Target, the DNA-binding response regulator MtrA from Bacteroidota (possibly a single domain): MKKKILVVDDSSSNVLLLQNFLEDEGFDIQVANSGREAIKKAQDFMPDLILLDLMMPGINGIDVMHSISKDIPVIMISANKDPQLVAEAKANGIKSYIQKPIDFDEILNEIAIYIK

Starting minibinder, 76 residues: MSLAEVRELFRMAGYRGFPRRVRERVEEARRRLGERAQRILERARERLREPGLPSYVRQQIAADFFQELQEELAAA

Here is the predicted structure of the unmutated complex.
Amino acid sequence: MKKKILVVDDSSSNVLLLQNFLEDEGFDIQVANSGREAIKKAQDFMPDLILLDLMMPGINGIDVMHSISKDIPVIMISANKDPQLVAEAKANGIKSYIQKPIDFDEILNEIAIYIK
Amino acid sequence: MSLAEVRELFRMAGYRGFPRRVRERVEEARRRLGERAQRILERARERLREPGLPSYVRQQIAADFFQELQEELAAA
Repeated sequence: MKKKILVVDDSSSNVLLLQNFLEDEGFDIQVANSGREAIKKAQDFMPDLILLDLMMPGINGIDVMHSISKDIPVIMISANKDPQLVAEAKANGIKSYIQKPIDFDEILNEIAIYIK
Repeated sequence: MSLAEVRELFRMAGYRGFPRRVRERVEEARRRLGERAQRILERARERLREPGLPSYVRQQIAADFFQELQEELAAA
């Protein structure tokens, strides 16, 4: 049974590329283009892991963390290096923080730590 | 548009490779879209020539290129 990953990024092109890559690796992927959509899909899709962009307009990645189950491992992805935002994300329970620009091998390695 | 040109675009954007489905869509786009695919590629190349782009923006340009190909294939 394929493991389920929810990919959250407000850029539809970013999620499309990641979706195609992760599906090639054997995962069942859903995507969300906003924090609001991510919260709904976390409930409906019940993912085994969430890849979550920190910086989204409106409801950002930390806001999403407040609204989803803490049992779901979250790997955060961001271009932002601000240590205060990183610390806040970790205090809210993310498992890993990956800085953009993305490396597909790095993403796979981090996923493998938390879902098997 | 050729696979080699697209591979170079992704390399210039900062990717070390790209998914097999990207390769498949490029070949389909070459076959079905012809000159439209070339124009999409050239727009992406032009965007990447902008000096001083952050690395994640360069990756965004390659992702945008792929999405535009997908949209044109769906419309054709």

The target site has a hydrophobic patch (L16, L17, F21, I102, F104), a polar stretch from S11 to N14, and an acidic edge at E23 and D24. The binder covers it mainly with helix 4, helped by F10 in helix 1, the following loop and the start of helix 2. All structures and binding changes here are computed by a model, not measured.

## Design 1: P19A

Problem: Does the binder's loop need its proline?

Solution: P19A is predicted to bind about as well as the start, which remains the current lead. Proline rests against target F21 and F104, whereas alanine touches target D24, so the ring appears dispensable.

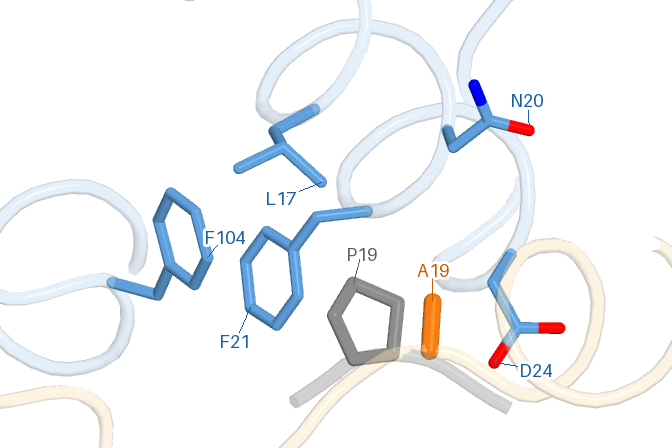
P19A near target F21, D24 and F104, with the old side chain gray, the new one orange and target residues blue. The close-ups each come from a single predicted structure, whose polar contacts are dashed; the discussion ignores those that don't recur across predictions.

## Design 2: Y15F

Problem: What happens when the loop tyrosine loses its hydroxyl?

Solution: The predicted effect of Y15F is neutral, and it is not kept. The ring loses target I102 but still meets target L17 and F104, suggesting that the hydroxyl adds little.

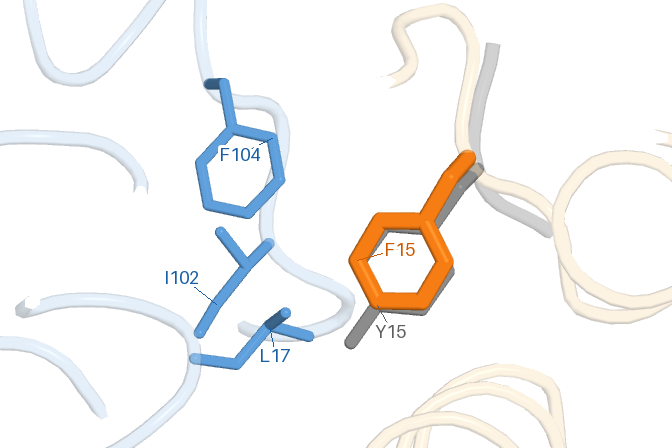
Y15F beside target L17, I102 and F104.

## Design 3: S55G

Problem: How does glycine fare early in helix 4?

Solution: With S55G, the design is expected to be a stronger binder and becomes the current lead. Serine lies against target P101, which glycine only grazes, and binder R21 gains packing against target E23. These small shifts do not clearly explain the gain.

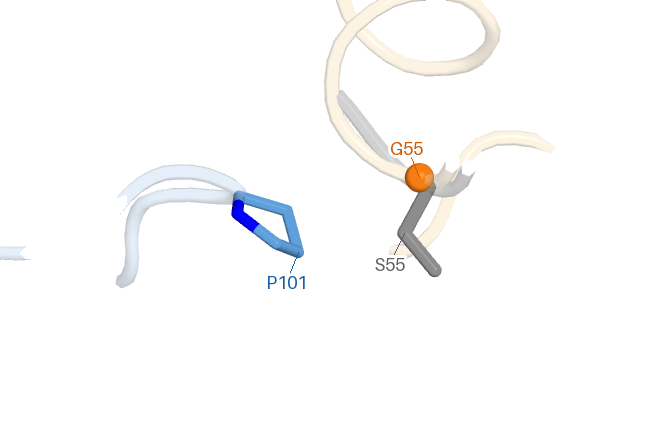
S55G next to target P101.

## Design 4: Y15F

Problem: Does this mutation behave differently with binder G55 in place?

Solution: Y15F again leaves predicted binding about level and is set aside. Both rings contact target L17 and F104, but now phenylalanine is the one reaching target I102. That contact seems to matter little.

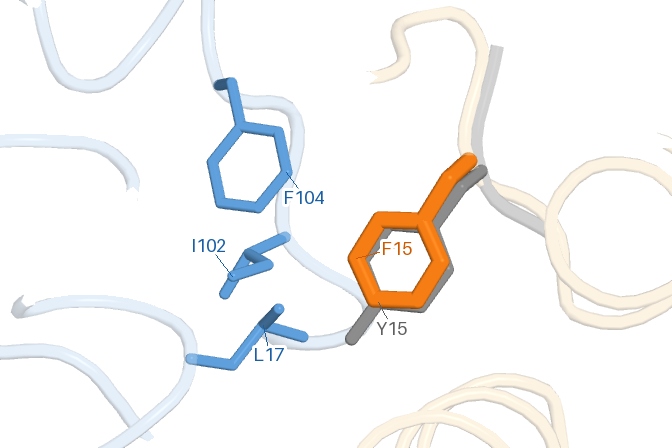
Y15F among target L17, I102 and F104.

## Design 5: D64L

Problem: Can leucine replace an aspartate on helix 4?

Solution: The D64L variant is predicted to bind far worse. A hydrogen bond to target S13 becomes simple packing, while binder Q67 loses target S12 and binder Q70 loses target L16. The target's serines probably need polar partners here.

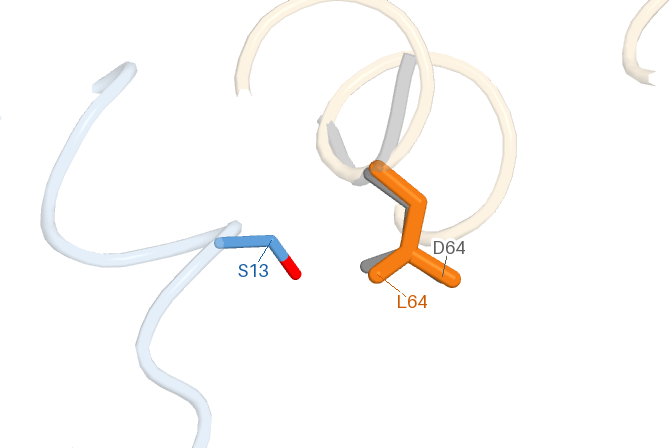
D64L facing target S13.

## Design 6: F66M

Problem: What if a flexible chain replaces this helix 4 ring?

Solution: F66M has a strongly negative predicted effect. Phenylalanine spans target L16, L17 and N20, while methionine merely brushes L16. The broad, rigid ring likely provides coverage that a slender chain cannot.

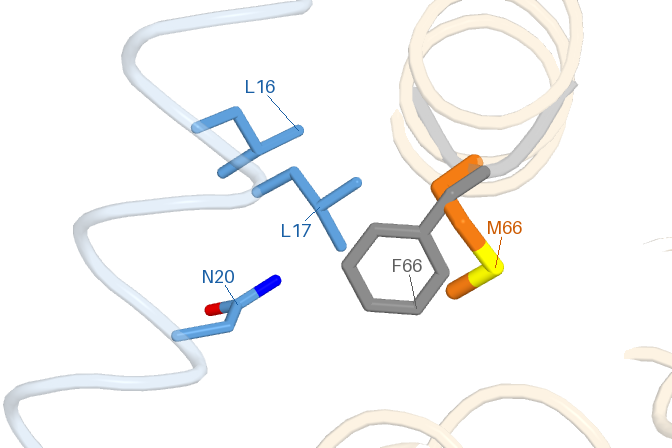
F66M opposite target L16, L17 and N20.

## Design 7: F66E

Problem: Does a charge suit the same position?

Solution: F66E makes the design much less likely to bind, by the model. No reliable binding arrangement emerges, plausibly because a carboxylate replaces the ring that covers the target's leucines.

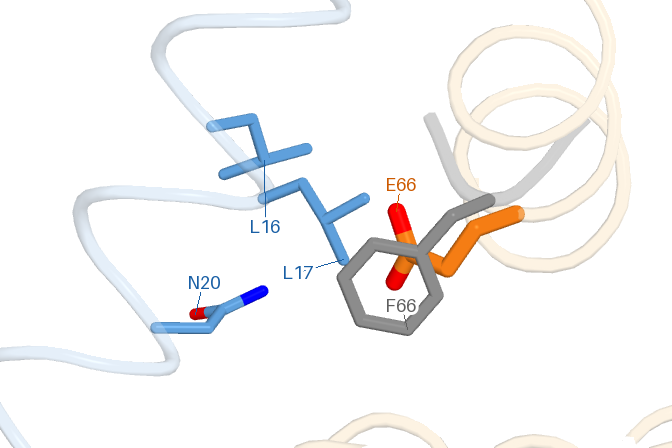
F66E with target L16, L17 and N20.

## Design 8: F10M

Problem: How does methionine compare with phenylalanine in helix 1?

Solution: The F10M variant is expected to be a much weaker binder. Phenylalanine contacts target L17, and without it the model cannot place the binder reliably. The ring may also support the binder's own fold.

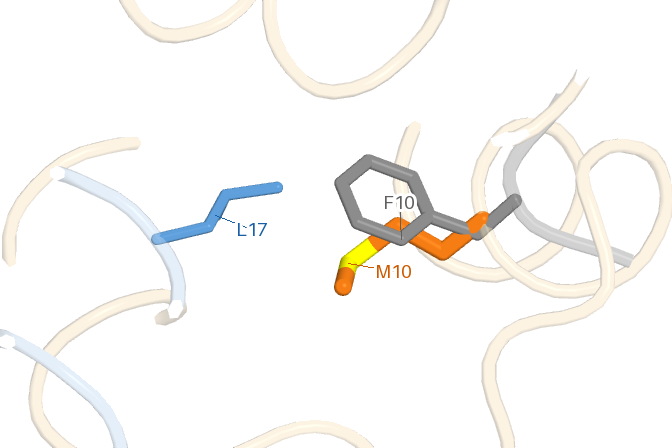
F10M near target L17.

## Design 9: P19D

Problem: What does an acidic residue do in the loop?

Solution: For P19D, the predicted effect is sharply negative, and the complex becomes uncertain. Since alanine is tolerated, the likely cause is a negative charge beside hydrophobic target F21 and F104 and acidic target D24.

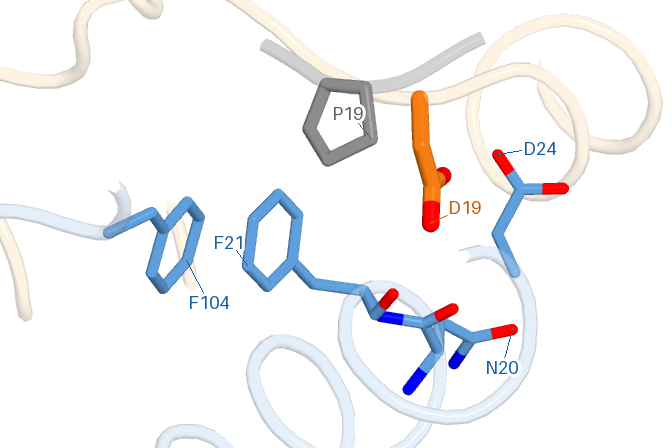
P19D among target N20, F21, D24 and F104.

## Design 10: R20E

Problem: What follows from reversing a charge at the start of helix 2?

Solution: R20E is predicted to bind much like the current lead and is not adopted. The salt bridge to target D24 gives way to a hydrogen bond from the binder's backbone, which needs no particular side chain and may explain the tolerance.

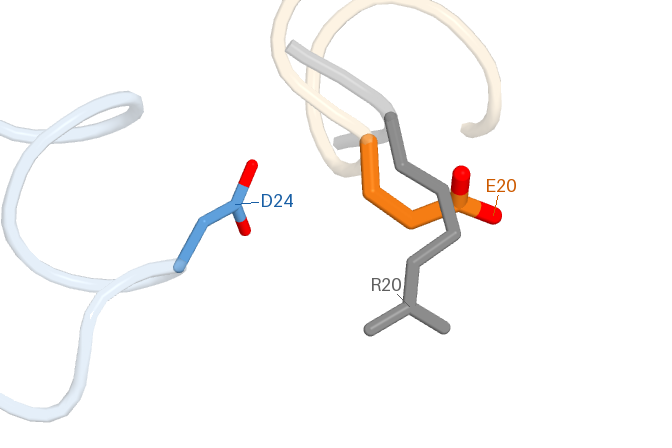
R20E beside target D24.

## Design 11: A63S

Problem: Is a hydroxyl useful in the middle of helix 4?

Solution: A63S is predicted to bind worse. Serine keeps target S13 and adds a hydrogen bond to target N14, but loses alanine's contact with target L17. The nonpolar contact seems worth more than the new bond.

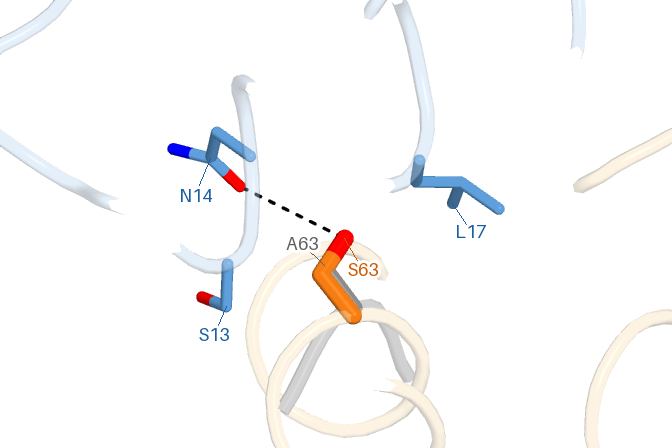
A63S near target S13, N14 and L17.

## Design 12: A63L+Q67N

Problem: What if one helix 4 side chain grows while another shortens?

Solution: A63L+Q67N is far less likely to bind, by the model, and yields no dependable complex. Leucine may crowd alanine's place against target S13 and L17, or asparagine may fall short of glutamine's partner, target S12. Their effects cannot be separated.

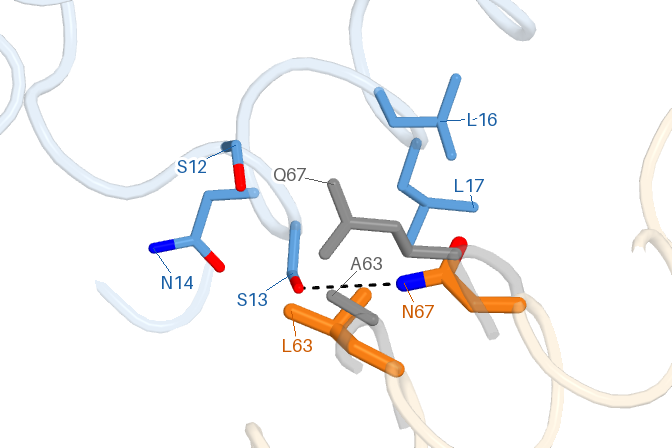
A63L+Q67N with target S12, S13, N14, L16 and L17.

## Design 13: P19S+F66L

Problem: How do a loop serine and a helix 4 leucine fare together?

Solution: P19S+F66L is expected to be a far weaker binder, with no trustworthy placement. It removes both the proline on target F21 and F104 and the ring on target L16 and L17. Earlier results cast suspicion on F66L, but neither mutation is tested alone.

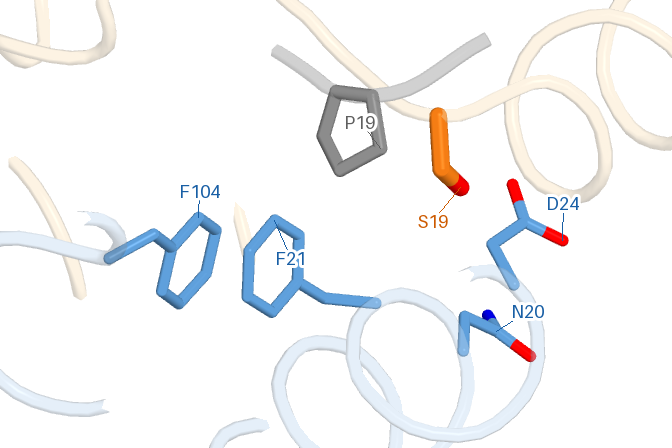
P19S near target N20, F21, D24 and F104.

## Design 14: R21T

Problem: Can a short polar residue replace this helix 2 arginine?

Solution: R21T makes little predicted difference, so the current lead stands. The salt bridge to target E23 disappears, but threonine still touches target N20 and D24 and hydrogen-bonds to the N20 backbone, perhaps compensating.

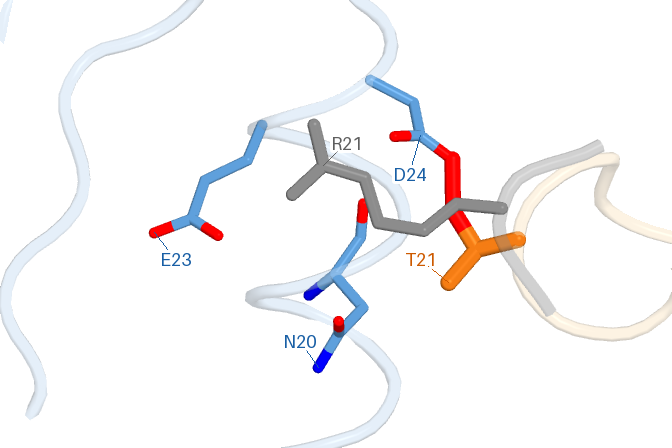
R21T beside target N20, E23 and D24.

## Design 15: V22I

Problem: What does an extra carbon do on helix 2?

Solution: Predicted binding holds steady with V22I, which is not carried forward. Isoleucine settles against target L17, which valine hardly reaches, but this added packing apparently contributes little.

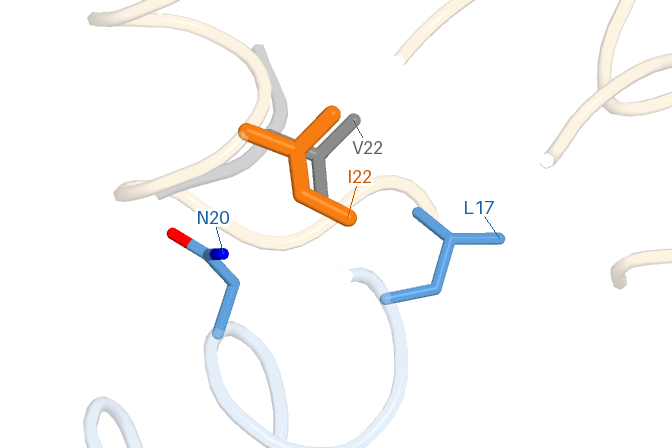
V22I near target L17 and N20.

## Design 16: Q59M

Problem: Can methionine stand in for a similarly sized glutamine on helix 4?

Solution: Q59M is predicted to bind much worse, and no convincing complex forms. Glutamine lies against target P101 and hydrogen-bonds to the backbone of target I102. Methionine lacks the amide for this probable anchor.

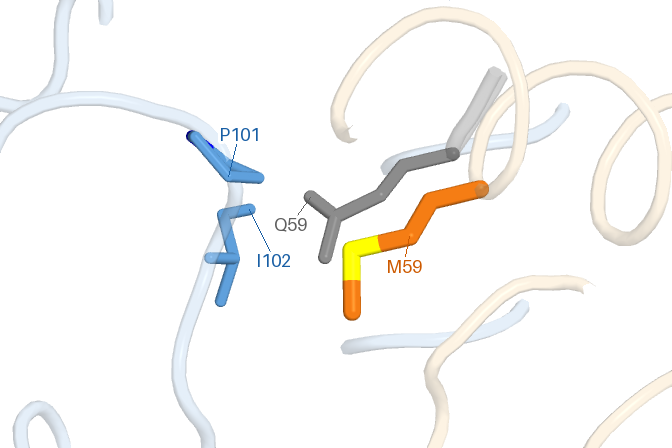
Q59M next to target P101 and I102.

## Design 17: Q67H

Problem: How does histidine compare with glutamine farther along helix 4?

Solution: The predicted effect of Q67H is positive, and it joins S55G in the current lead. Histidine keeps contact with target S12, S13 and L16 but gives up the S12 hydrogen bond. Its flat, polar ring may fit this mixed surface better. Elsewhere, binder Y15 regains target I102, and binder R21 loses its salt bridge to target E23.

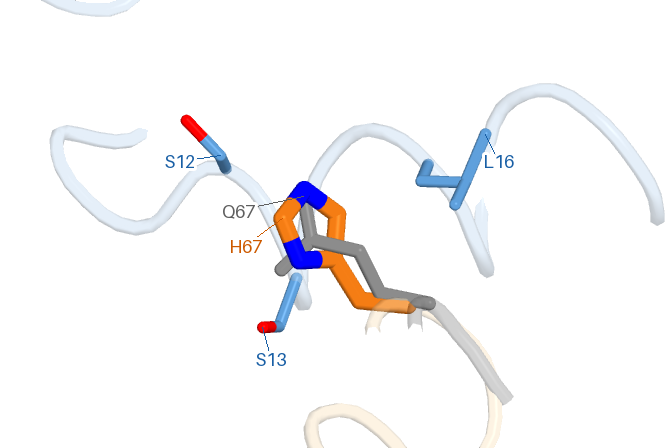
Q67H facing target S12, S13 and L16.

## Design 18: A63V

Problem: What happens when the helix 4 alanine becomes valine?

Solution: A63V leaves the design much less likely to bind, by the model, which finds no reliable fit. Branched valine probably crowds alanine's space against target S13 and L17, and it also suits helices less well.

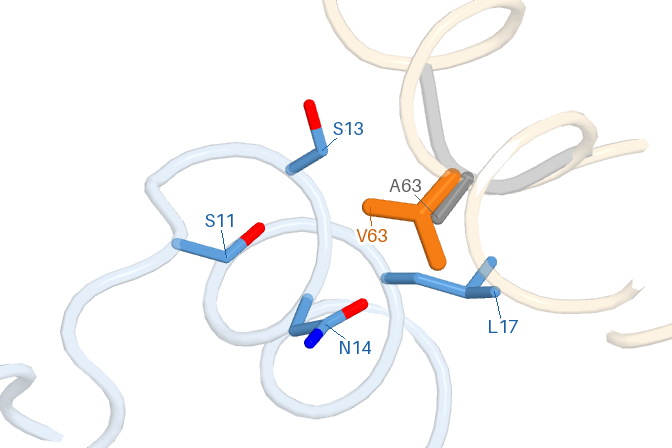
A63V, laid onto the earlier design's pose, with target S11, S13, N14 and L17.

## Design 19: G17I+R25K

Problem: What comes of isoleucine in the loop together with lysine on helix 2?

Solution: G17I+R25K is predicted to bind better and becomes the current lead. Neither original residue touches the target consistently. Isoleucine now lies against target F21 and F104, a natural hydrophobic match, while lysine hydrogen-bonds to target N20. Either or both could supply the gain.

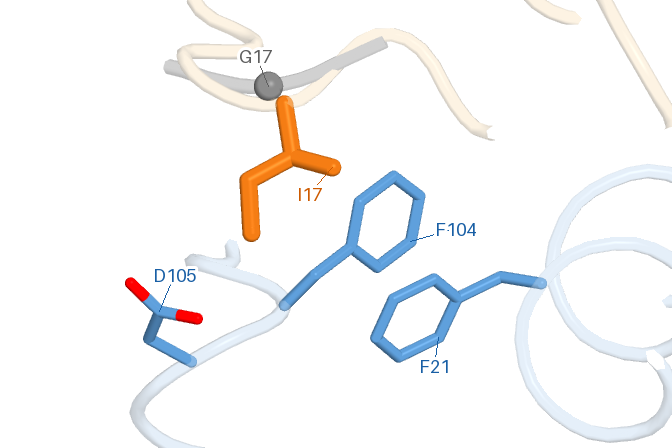
G17I near target F21, F104 and D105.

## The resulting binder

The best design carries G17I+R25K+S55G+Q67H and is expected to be a far stronger binder than the start: MSLAEVRELFRMAGYRIFPRRVREKVEEARRRLGERAQRILERARERLREPGLPGYVRQQIAADFFHELQEELAAA

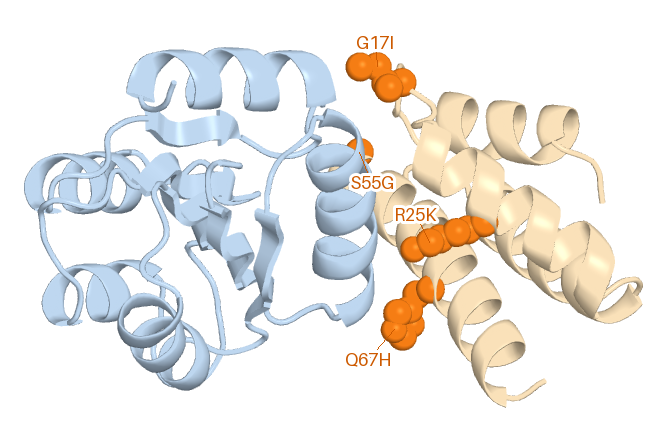
The final complex, with the target pale blue, the binder pale orange and side chains that differ from the start as orange spheres.

## What this target wants

The predictions favor aromatic rings at binder positions 10 and 66, facing the target's leucines, and a small, nonpolar alanine at 63. They also favor polar partners for the target's I102 backbone and S13, supplied by binder Q59 and D64.

Around that core, the model prefers binder G55, H67 and the I17 and K25 pair, which reaches target F21, F104 and N20. The binder's edges are more forgiving: position 15 accepts tyrosine or phenylalanine, 19 proline or alanine, and 22 valine or isoleucine, while the salt bridge from either R20 or R21 can go.

The changes to avoid in the binder, by these predictions, are removing the ring at 10 or 66, adding bulk or polarity at 63, making 59 or 64 hydrophobic, and placing an acidic side chain at 19 or 66, beside the target's hydrophobic patch.